Changes to a minibinder against a Prevotella pallens Arm domain protein

The binder covers a long surface of the target, an Arm DNA-binding domain-containing protein from Prevotella pallens. That surface runs from strands and loops bearing several arginines to a helix with exposed phenylalanines. The binder has 94 residues and three helices. All structures and outcomes here are computed, not measured, with binding judged from the modelled interfaces.

Target sequence: MNIKRNIIFTLESRKKDGVLIVENVPIRMRVNFASKRIEFTTGYRIDAAKWDADKQRVKNGCSNKLKQPASEINASLLGYYTEVQEIFKKFEVEEIMPTPEQIKEAFNALHKPIEEVKPRKSTPNVFYKAFDEFVRDCRRHQSKCHE

Starting binder: GLKEEASRIAFNFSIYMYNALEKFLRKANEEEGDEEKIKEILNDFESDLFDELLKAVKDIDKADSDEEVKEILAETQLKMARLLEKYVFNYLNQ

Computed backbone of the complex, before any changes:
Amino acid sequence: MNIKRNIIFTLESRKKDGVLIVENVPIRMRVNFASKRIEFTTGYRIDAAKWDADKQRVKNGCSNKLKQPASEINASLLGYYTEVQEIFKKFEVEEIMPTPEQIKEAFNALHKPIEEVKPRKSTPNVFYKAFDEFVRDCRRHQSKCHE
Amino acid sequence: GLKEEASRIAFNFSIYMYNALEKFLRKANEEEGDEEKIKEILNDFESDLFDELLKAVKDIDKADSDEEVKEILAETQLKMARLLEKYVFNYLNQ
Repeated sequence: MNIKRNIIFTLESRKKDGVLIVENVPIRMRVNFASKRIEFTTGYRIDAAKWDADKQRVKNGCSNKLKQPASEINASLLGYYTEVQEIFKKFEVEEIMPTPEQIKEAFNALHKPIEEVKPRKSTPNVFYKAFDEFVRDCRRHQSKCHE
Repeated sequence: GLKEEASRIAFNFSIYMYNALEKFLRKANEEEGDEEKIKEILNDFESDLFDELLKAVKDIDKADSDEEVKEILAETQLKMARLLEKYVFNYLNQ
């Protein structure tokens, strides 16, 4: 099976008071396949003037407000591209046409909190417990919040 | 070092928080689906997460000990979790 897909990186286009936001703009990953579009956060932000739209990367020698250099950002974007391609290849081998939700869940699962910091009593464990309790409380208040 | 590792953990945690809220909102809107509303909420949340992340990175850079770095990281993750709780709660009470 061969699943045609297009993976691109773009800046989030937003306006504030009618003016295009050009500083500290989020970088998005878009995946198009089967006439559908999926959008992911990359976690990175960059000024528009420092972004090369044709090459879909941060211009050499630039950094962002977190002082993350272009080399780090661009390496991560390439890693994301590779991860999405590997996800599609797994579906192709299994001869399964994936849904957008399946692609999204597979990618997001690769970006779980770090297990090497498997904390005996870390904040991540406290957070997961608190979030689970919050979702459970939503159900008891007859909300449609399941997860 | 520890400072760089802690900053990376905070950065990755902010992404996890974003993905957690997105999953909640999409599940909550499964039947009616309001994509533009979901995107607006997520963009606002992402901005608030960035503000906390930037503050954390600056505080980690200034820290004088490994213990202080760990405390800053833990406090940052708690603040991000409280932001998630706030956004979920506000969504349910609209």

Changed positions, spelled out in full, are the binder's. Three-letter names are the target's unless marked otherwise.

Trial 1 changes tyrosine 18 to glutamine, lysine 27 to leucine, serine 47 to tyrosine and leucine 84 to phenylalanine. The tyrosine rests on Thr41, the lysine has no steady partner, the serine grazes Arg45, and the leucine meets Phe127 and Phe131. With these in place, predicted binding is much weaker than for the starting design. The binder cannot be placed reliably, and no single change can be blamed.

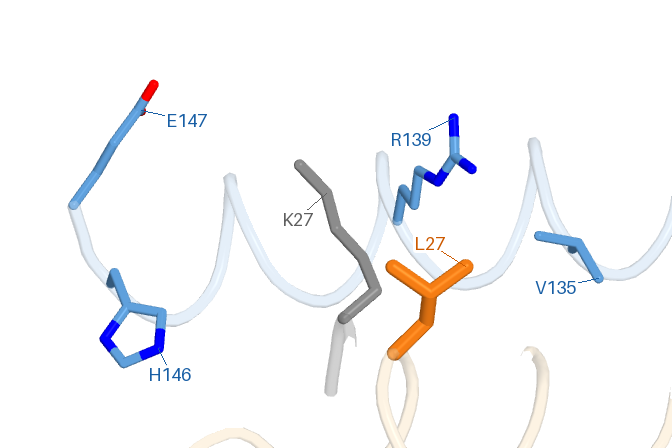
Lysine 27 to leucine near Val135 and Arg139, with the old side chain gray, the new one orange and target residues blue. These views use one predicted model apiece and draw its polar contacts as dashes; the text counts only contacts that most of the models share.

Trial 2 changes glutamate 22 to lysine, on the first helix, where the glutamate forms a salt bridge with Lys104. Relative to the starting design, this is predicted to bind far worse. The lysine hydrogen-bonds to the backbone of Glu39, and the binder's Glu46 trades Thr41 for Arg45. Losing the salt bridge and bringing a positive charge toward Lys104 is the likely cost.

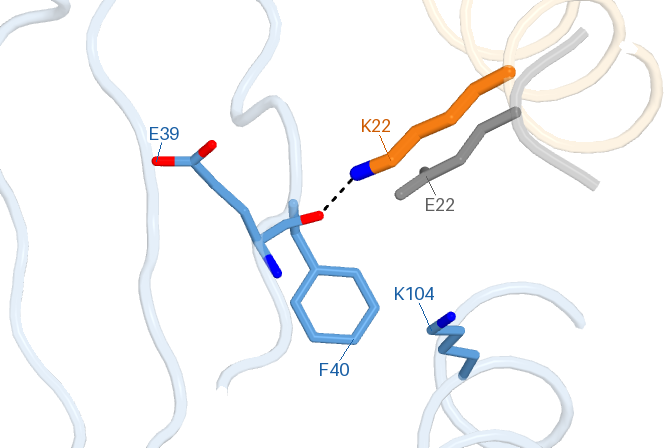
Glutamate 22 to lysine, with Glu39, Phe40 and Lys104.

Trial 3 changes asparagine 19 to tyrosine, serine 47 to isoleucine, leucine 53 to glutamate and glutamate 85 to tyrosine. The asparagine brushes Thr41 and Asn108, the serine brushes Arg45, the leucine lies against Leu66, and the glutamate makes no lasting contact. The variant loses much of its predicted affinity. No dependable pose emerges, though a charge beside nonpolar Leu66 is one plausible cause.

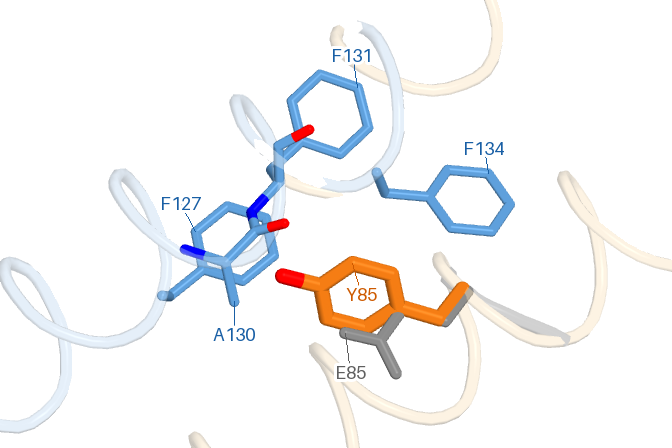
Glutamate 85 to tyrosine, laid onto the earlier pose near Phe127, Phe131 and Phe134.

Trial 4 changes phenylalanine 11 to tyrosine, glutamate 22 to arginine, lysine 27 to leucine and leucine 92 to valine. The phenylalanine covers Gly43 and Tyr44, the glutamate pairs with Lys104, the lysine is free, and the leucine touches Cys138 and Cys145. Together they make predicted binding far weaker. The pose is uncertain, but the charge reversal at position 22 echoes trial 2.

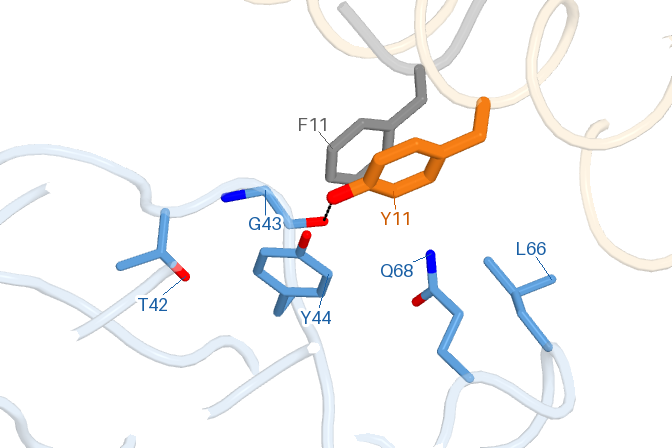
Phenylalanine 11 to tyrosine, with Gly43, Tyr44 and Leu66.

Trial 5 changes arginine 8 to glutamate, phenylalanine 11 to isoleucine, leucine 84 to glutamate and leucine 92 to glutamine. The arginine pairs with Glu72, the phenylalanine covers Gly43 and Tyr44, and the leucines meet the target's phenylalanine-rich helix. With these changes, computed binding is much weaker. The binder shifts, and although the isoleucine keeps both partners, the new glutamate 8 faces the like charge of Glu72 and positions 84 and 92 lose contact. Repulsion and lost nonpolar packing may both contribute.

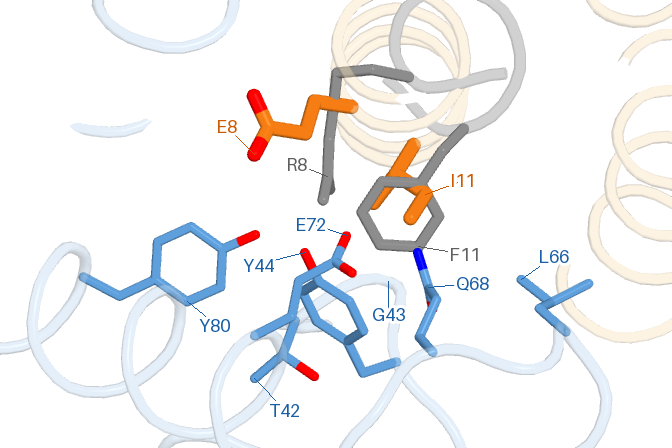
Phenylalanine 11 to isoleucine and arginine 8 to glutamate, with Gly43, Tyr44 and Glu72.

Trial 6 changes glutamate 46 to leucine, on the second helix. The glutamate touches Pro26, forms a salt bridge with Arg28 and hydrogen-bonds to Thr41. Relative to the starting design, the leucine variant is expected to bind far worse. No reliable complex is found, presumably because leucine can make neither polar interaction.

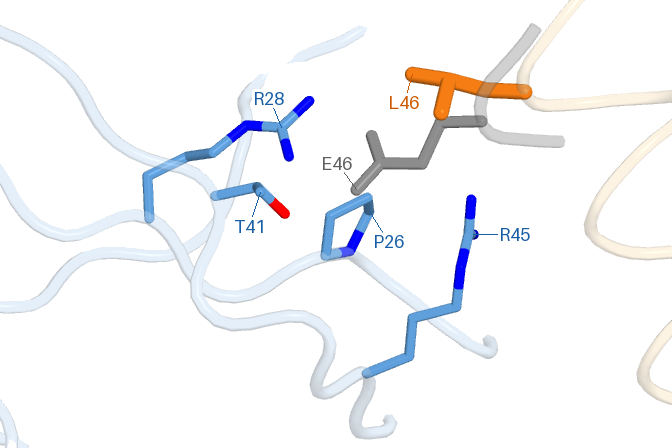
Glutamate 46 to leucine, laid onto the earlier pose beside Pro26, Arg28, Thr41 and Arg45.

Trial 7 changes phenylalanine 50 to tyrosine, where the ring sits among Asn24, Arg45, Lys65 and Leu66. The variant gains predicted affinity and becomes the best design so far. The tyrosine keeps Arg45 and Leu66, while the binder's Val57, Glu85 and Phe89 gain contacts with Leu66, Phe134 and Cys138, respectively. A hydroxyl may suit this partly polar site, but the local contacts alone do not explain the gain.

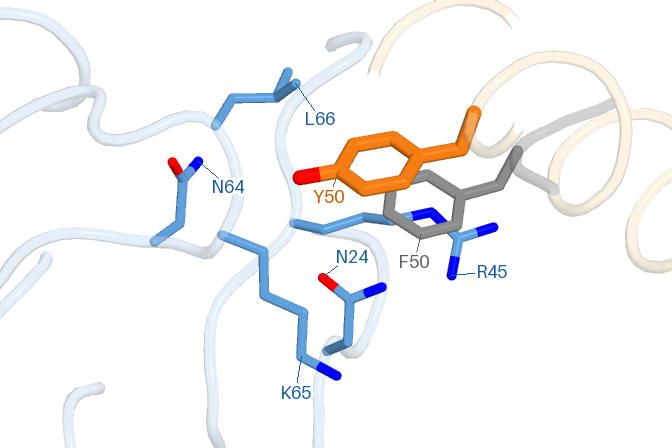
Phenylalanine 50 to tyrosine, with Asn24, Arg45, Lys65 and Leu66.

Trial 8, now with tyrosine 50 carried forward, changes serine 47 to histidine. The serine only skims Arg45. Histidine makes predicted binding far weaker than for the best design so far. There is no trustworthy pose to inspect, but a larger side chain without negative charge may crowd the arginine, which also fits trials 1 and 3.

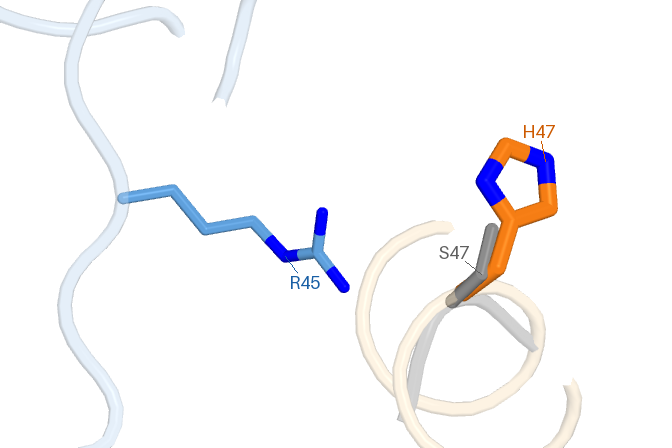
Serine 47 to histidine, laid onto the earlier pose beside Arg45.

Trial 9 changes tyrosine 18 to asparagine, alanine 74 to tryptophan, glutamate 85 to methionine and valine 88 to methionine. The tyrosine meets Thr41, the alanine is free, the glutamate touches Phe134, and the valine touches Phe131 and Phe134. With these in place, predicted binding is weaker than for the best design so far. In a shifted pose, the tryptophan lies along the Pro119 to Lys129 stretch and methionine 85 reaches Ala130, Phe131 and Phe134. Position 18 loosens and position 88 loses contact, which may outweigh those additions.

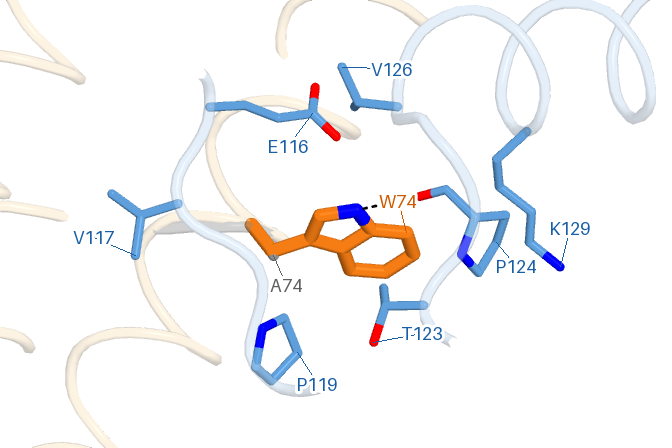
Alanine 74 to tryptophan near Pro119, Thr123, Pro124 and Lys129, with the old binder laid onto the new pose.

Trial 10 changes phenylalanine 13 to leucine, isoleucine 15 to leucine, tyrosine 50 to asparagine and phenylalanine 89 to methionine. Position 13 grazes Pro113 and Phe127, 15 rests on Gly43, 50 on Arg45 and Leu66, and 89 on Cys138, Gln142 and Cys145. Relative to the best design so far, this is predicted to bind worse. Leucine 13 settles against Phe127, but leucine 15 sits loosely, the asparagine misses Leu66, and the methionine keeps only Gln142. Thinner packing is a likely reason.

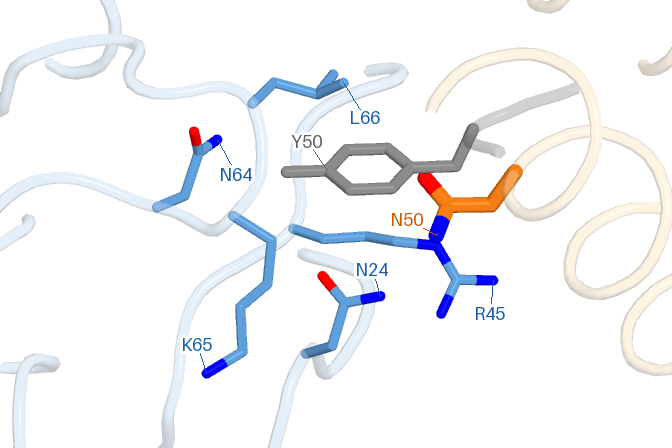
Tyrosine 50 to asparagine, with Asn24, Arg45 and Leu66.

Trial 11 changes glutamate 46 to glutamine, at the salt bridge with Arg28 and hydrogen bond with Thr41. The variant suffers a large loss of predicted affinity. Its placement is unreliable. Since glutamine keeps nearly the same shape and can still hydrogen-bond, the negative charge appears to be what matters.

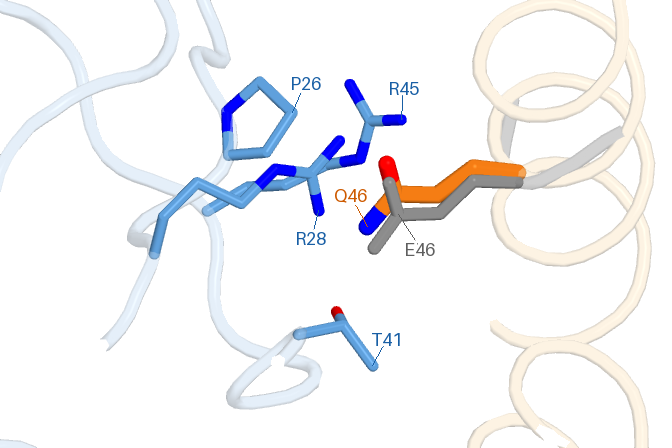
Glutamate 46 to glutamine, laid onto the earlier pose beside Arg28, Thr41 and Arg45.

Trial 12 changes phenylalanine 24 to histidine, leucine 53 to tyrosine, leucine 78 to lysine and valine 88 to isoleucine. Position 24 contacts Phe131 and Val135, 53 contacts Leu66, 78 brushes Ser122, and 88 contacts Phe131 and Phe134. The set makes computed binding much weaker. The binder moves, the tyrosine keeps Leu66, and the lysine finds no partner. Positions 24 and 88 both leave the phenylalanines, which may account for the loss.

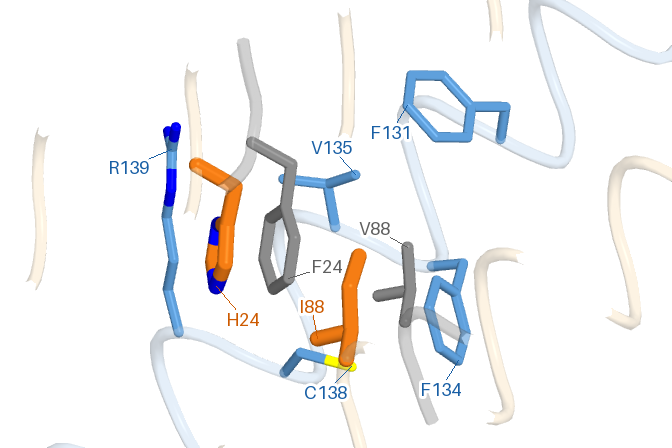
Valine 88 to isoleucine and phenylalanine 24 to histidine, with Phe131, Phe134, Val135 and Arg139.

Trial 13 changes phenylalanine 11 to tyrosine, phenylalanine 24 to valine, leucine 78 to threonine and glutamate 85 to methionine. Position 11 covers Gly43, Tyr44 and Leu66, 24 meets Phe131 and Val135, 78 grazes Ser122, and 85 touches Phe134. With these changes, predicted binding is far weaker. The tyrosine hydrogen-bonds to the backbone of Thr42 and Gly43 but loses Leu66, and the methionine moves to Phe127 and Phe131. The valine hardly reaches its partners and the binder's Phe89 leaves Cys138 and Cys145, so the altered pose may simply fit less closely.

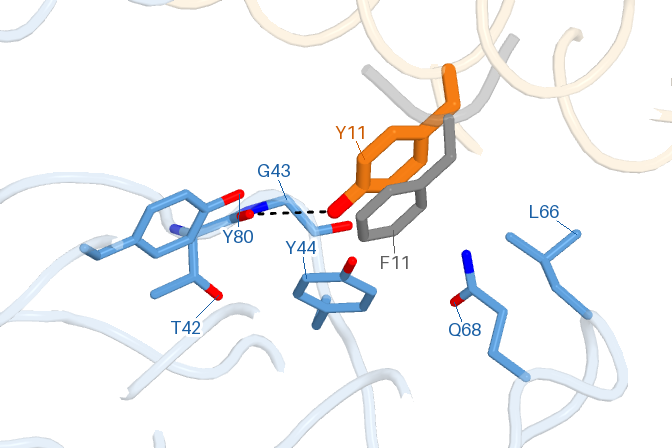
Phenylalanine 11 to tyrosine, with Thr42, Gly43, Tyr44 and Leu66.

Trial 14 changes phenylalanine 11 to arginine, where the ring covers Gly43, Tyr44 and Leu66. Relative to the best design so far, the arginine variant is expected to bind far worse. The arginine hydrogen-bonds to Tyr44 but gives up Gly43 and Leu66, and the third helix loses contacts as the binder shifts. A flat nonpolar ring seems to fit best here.

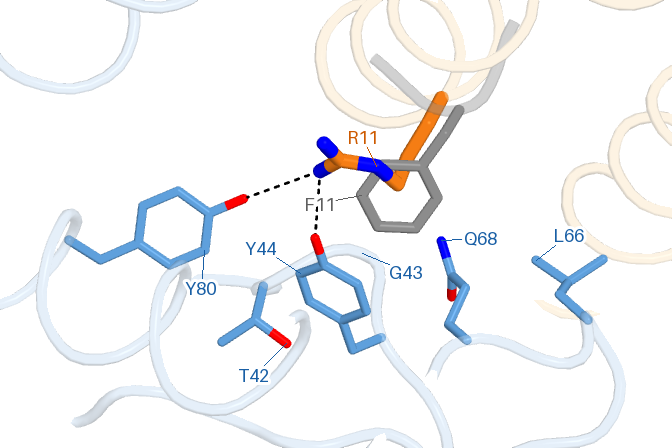
Phenylalanine 11 to arginine, with Gly43, Tyr44 and Leu66.

Trial 15 changes isoleucine 15 to leucine, tyrosine 16 to leucine, asparagine 43 to histidine and glutamate 85 to glutamine. The isoleucine touches Gly43, the tyrosine Lys112 and Pro113, and the glutamate Phe134. The asparagine lies against Glu12 and Arg14 and hydrogen-bonds to Arg28. The variant loses predicted affinity. The pose shifts, and the histidine bonds to Glu12 and Arg14 in place of Arg28. Position 16 loses its old partners and the binder's Asp44 loses its salt bridge with Arg14, either of which could matter.

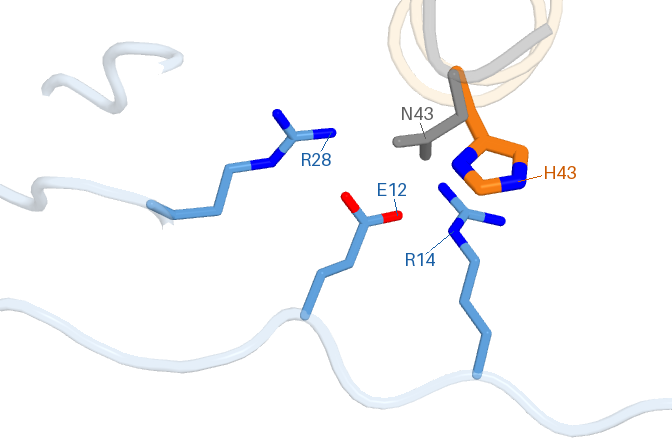
Asparagine 43 to histidine, with Glu12, Arg14 and Arg28.

Trial 16 changes phenylalanine 89 to tyrosine, on the third helix against Cys138, Gln142 and Cys145. This makes predicted binding about the same, and the change is not kept. The ring moves to Phe134 as the binder shifts, apparently an even trade.

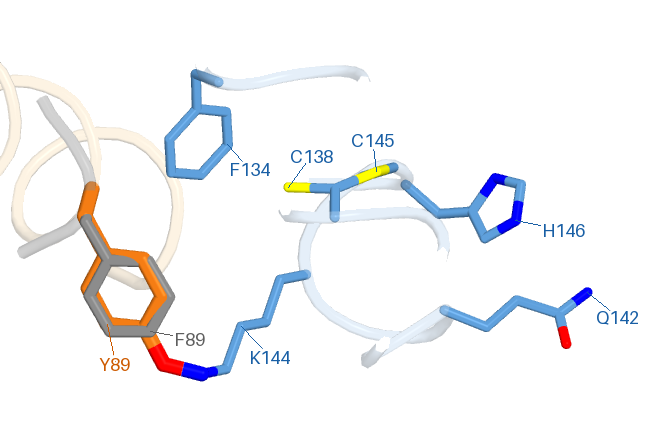
Phenylalanine 89 to tyrosine, with Phe134, Cys138, Gln142 and Cys145.

Trial 17 changes glutamate 46 to aspartate, serine 47 to aspartate, lysine 70 to tyrosine and phenylalanine 89 to tyrosine. The glutamate engages Arg28 and Thr41, the serine skims Arg45, the lysine is free, and the phenylalanine meets Cys138, Gln142 and Cys145. With these in place, predicted binding is stronger than for the best design so far, and all four are kept. Aspartate 46 forms salt bridges with Arg28 and Arg45, and aspartate 47 with Arg14 and Arg45. Tyrosine 70 just brushes Arg120, and tyrosine 89 rests on His146. Charge pairing is a plausible explanation, though neither aspartate is tested alone.

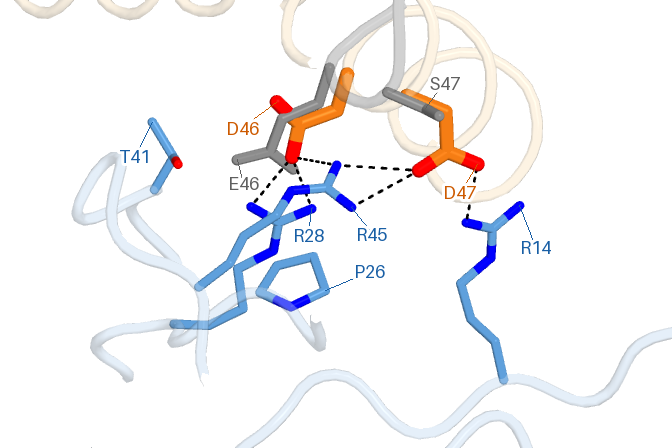
Glutamate 46 to aspartate and serine 47 to aspartate, with Arg14, Arg28 and Arg45.

The best design overall combines the changes of trials 7 and 17. It is predicted to bind far better than the starting design, with a confidently modelled interface in which tyrosine 50 also hydrogen-bonds to Asn24.

Final binder: GLKEEASRIAFNFSIYMYNALEKFLRKANEEEGDEEKIKEILNDFDDDLYDELLKAVKDIDKADSDEEVYEILAETQLKMARLLEKYVYNYLNQ

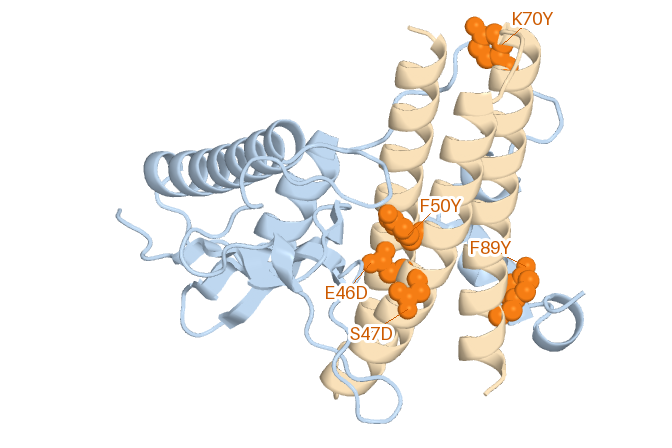
The final complex, with the target pale blue, the binder pale orange and side chains that differ from the start as orange spheres.

The predictions favor a binder with acidic side chains facing the target's Arg14, Arg28, Arg45 and Lys104. The evidence is clearest for negative charge at binder positions 46 and 22, and the best design also has aspartates at 44 and 47. They favor phenylalanine at binder position 11, over Gly43 and Tyr44, and tyrosine at 50, against Arg45 and Leu66. Nonpolar side chains at 24, 84, 88 and 92 cover the helix from Phe131 to Cys138, though these are only tested in combination, while 89 accepts phenylalanine or tyrosine. The predictions argue against a neutral residue at 46, positive charge at 11 or 22, and a bulky residue at 47.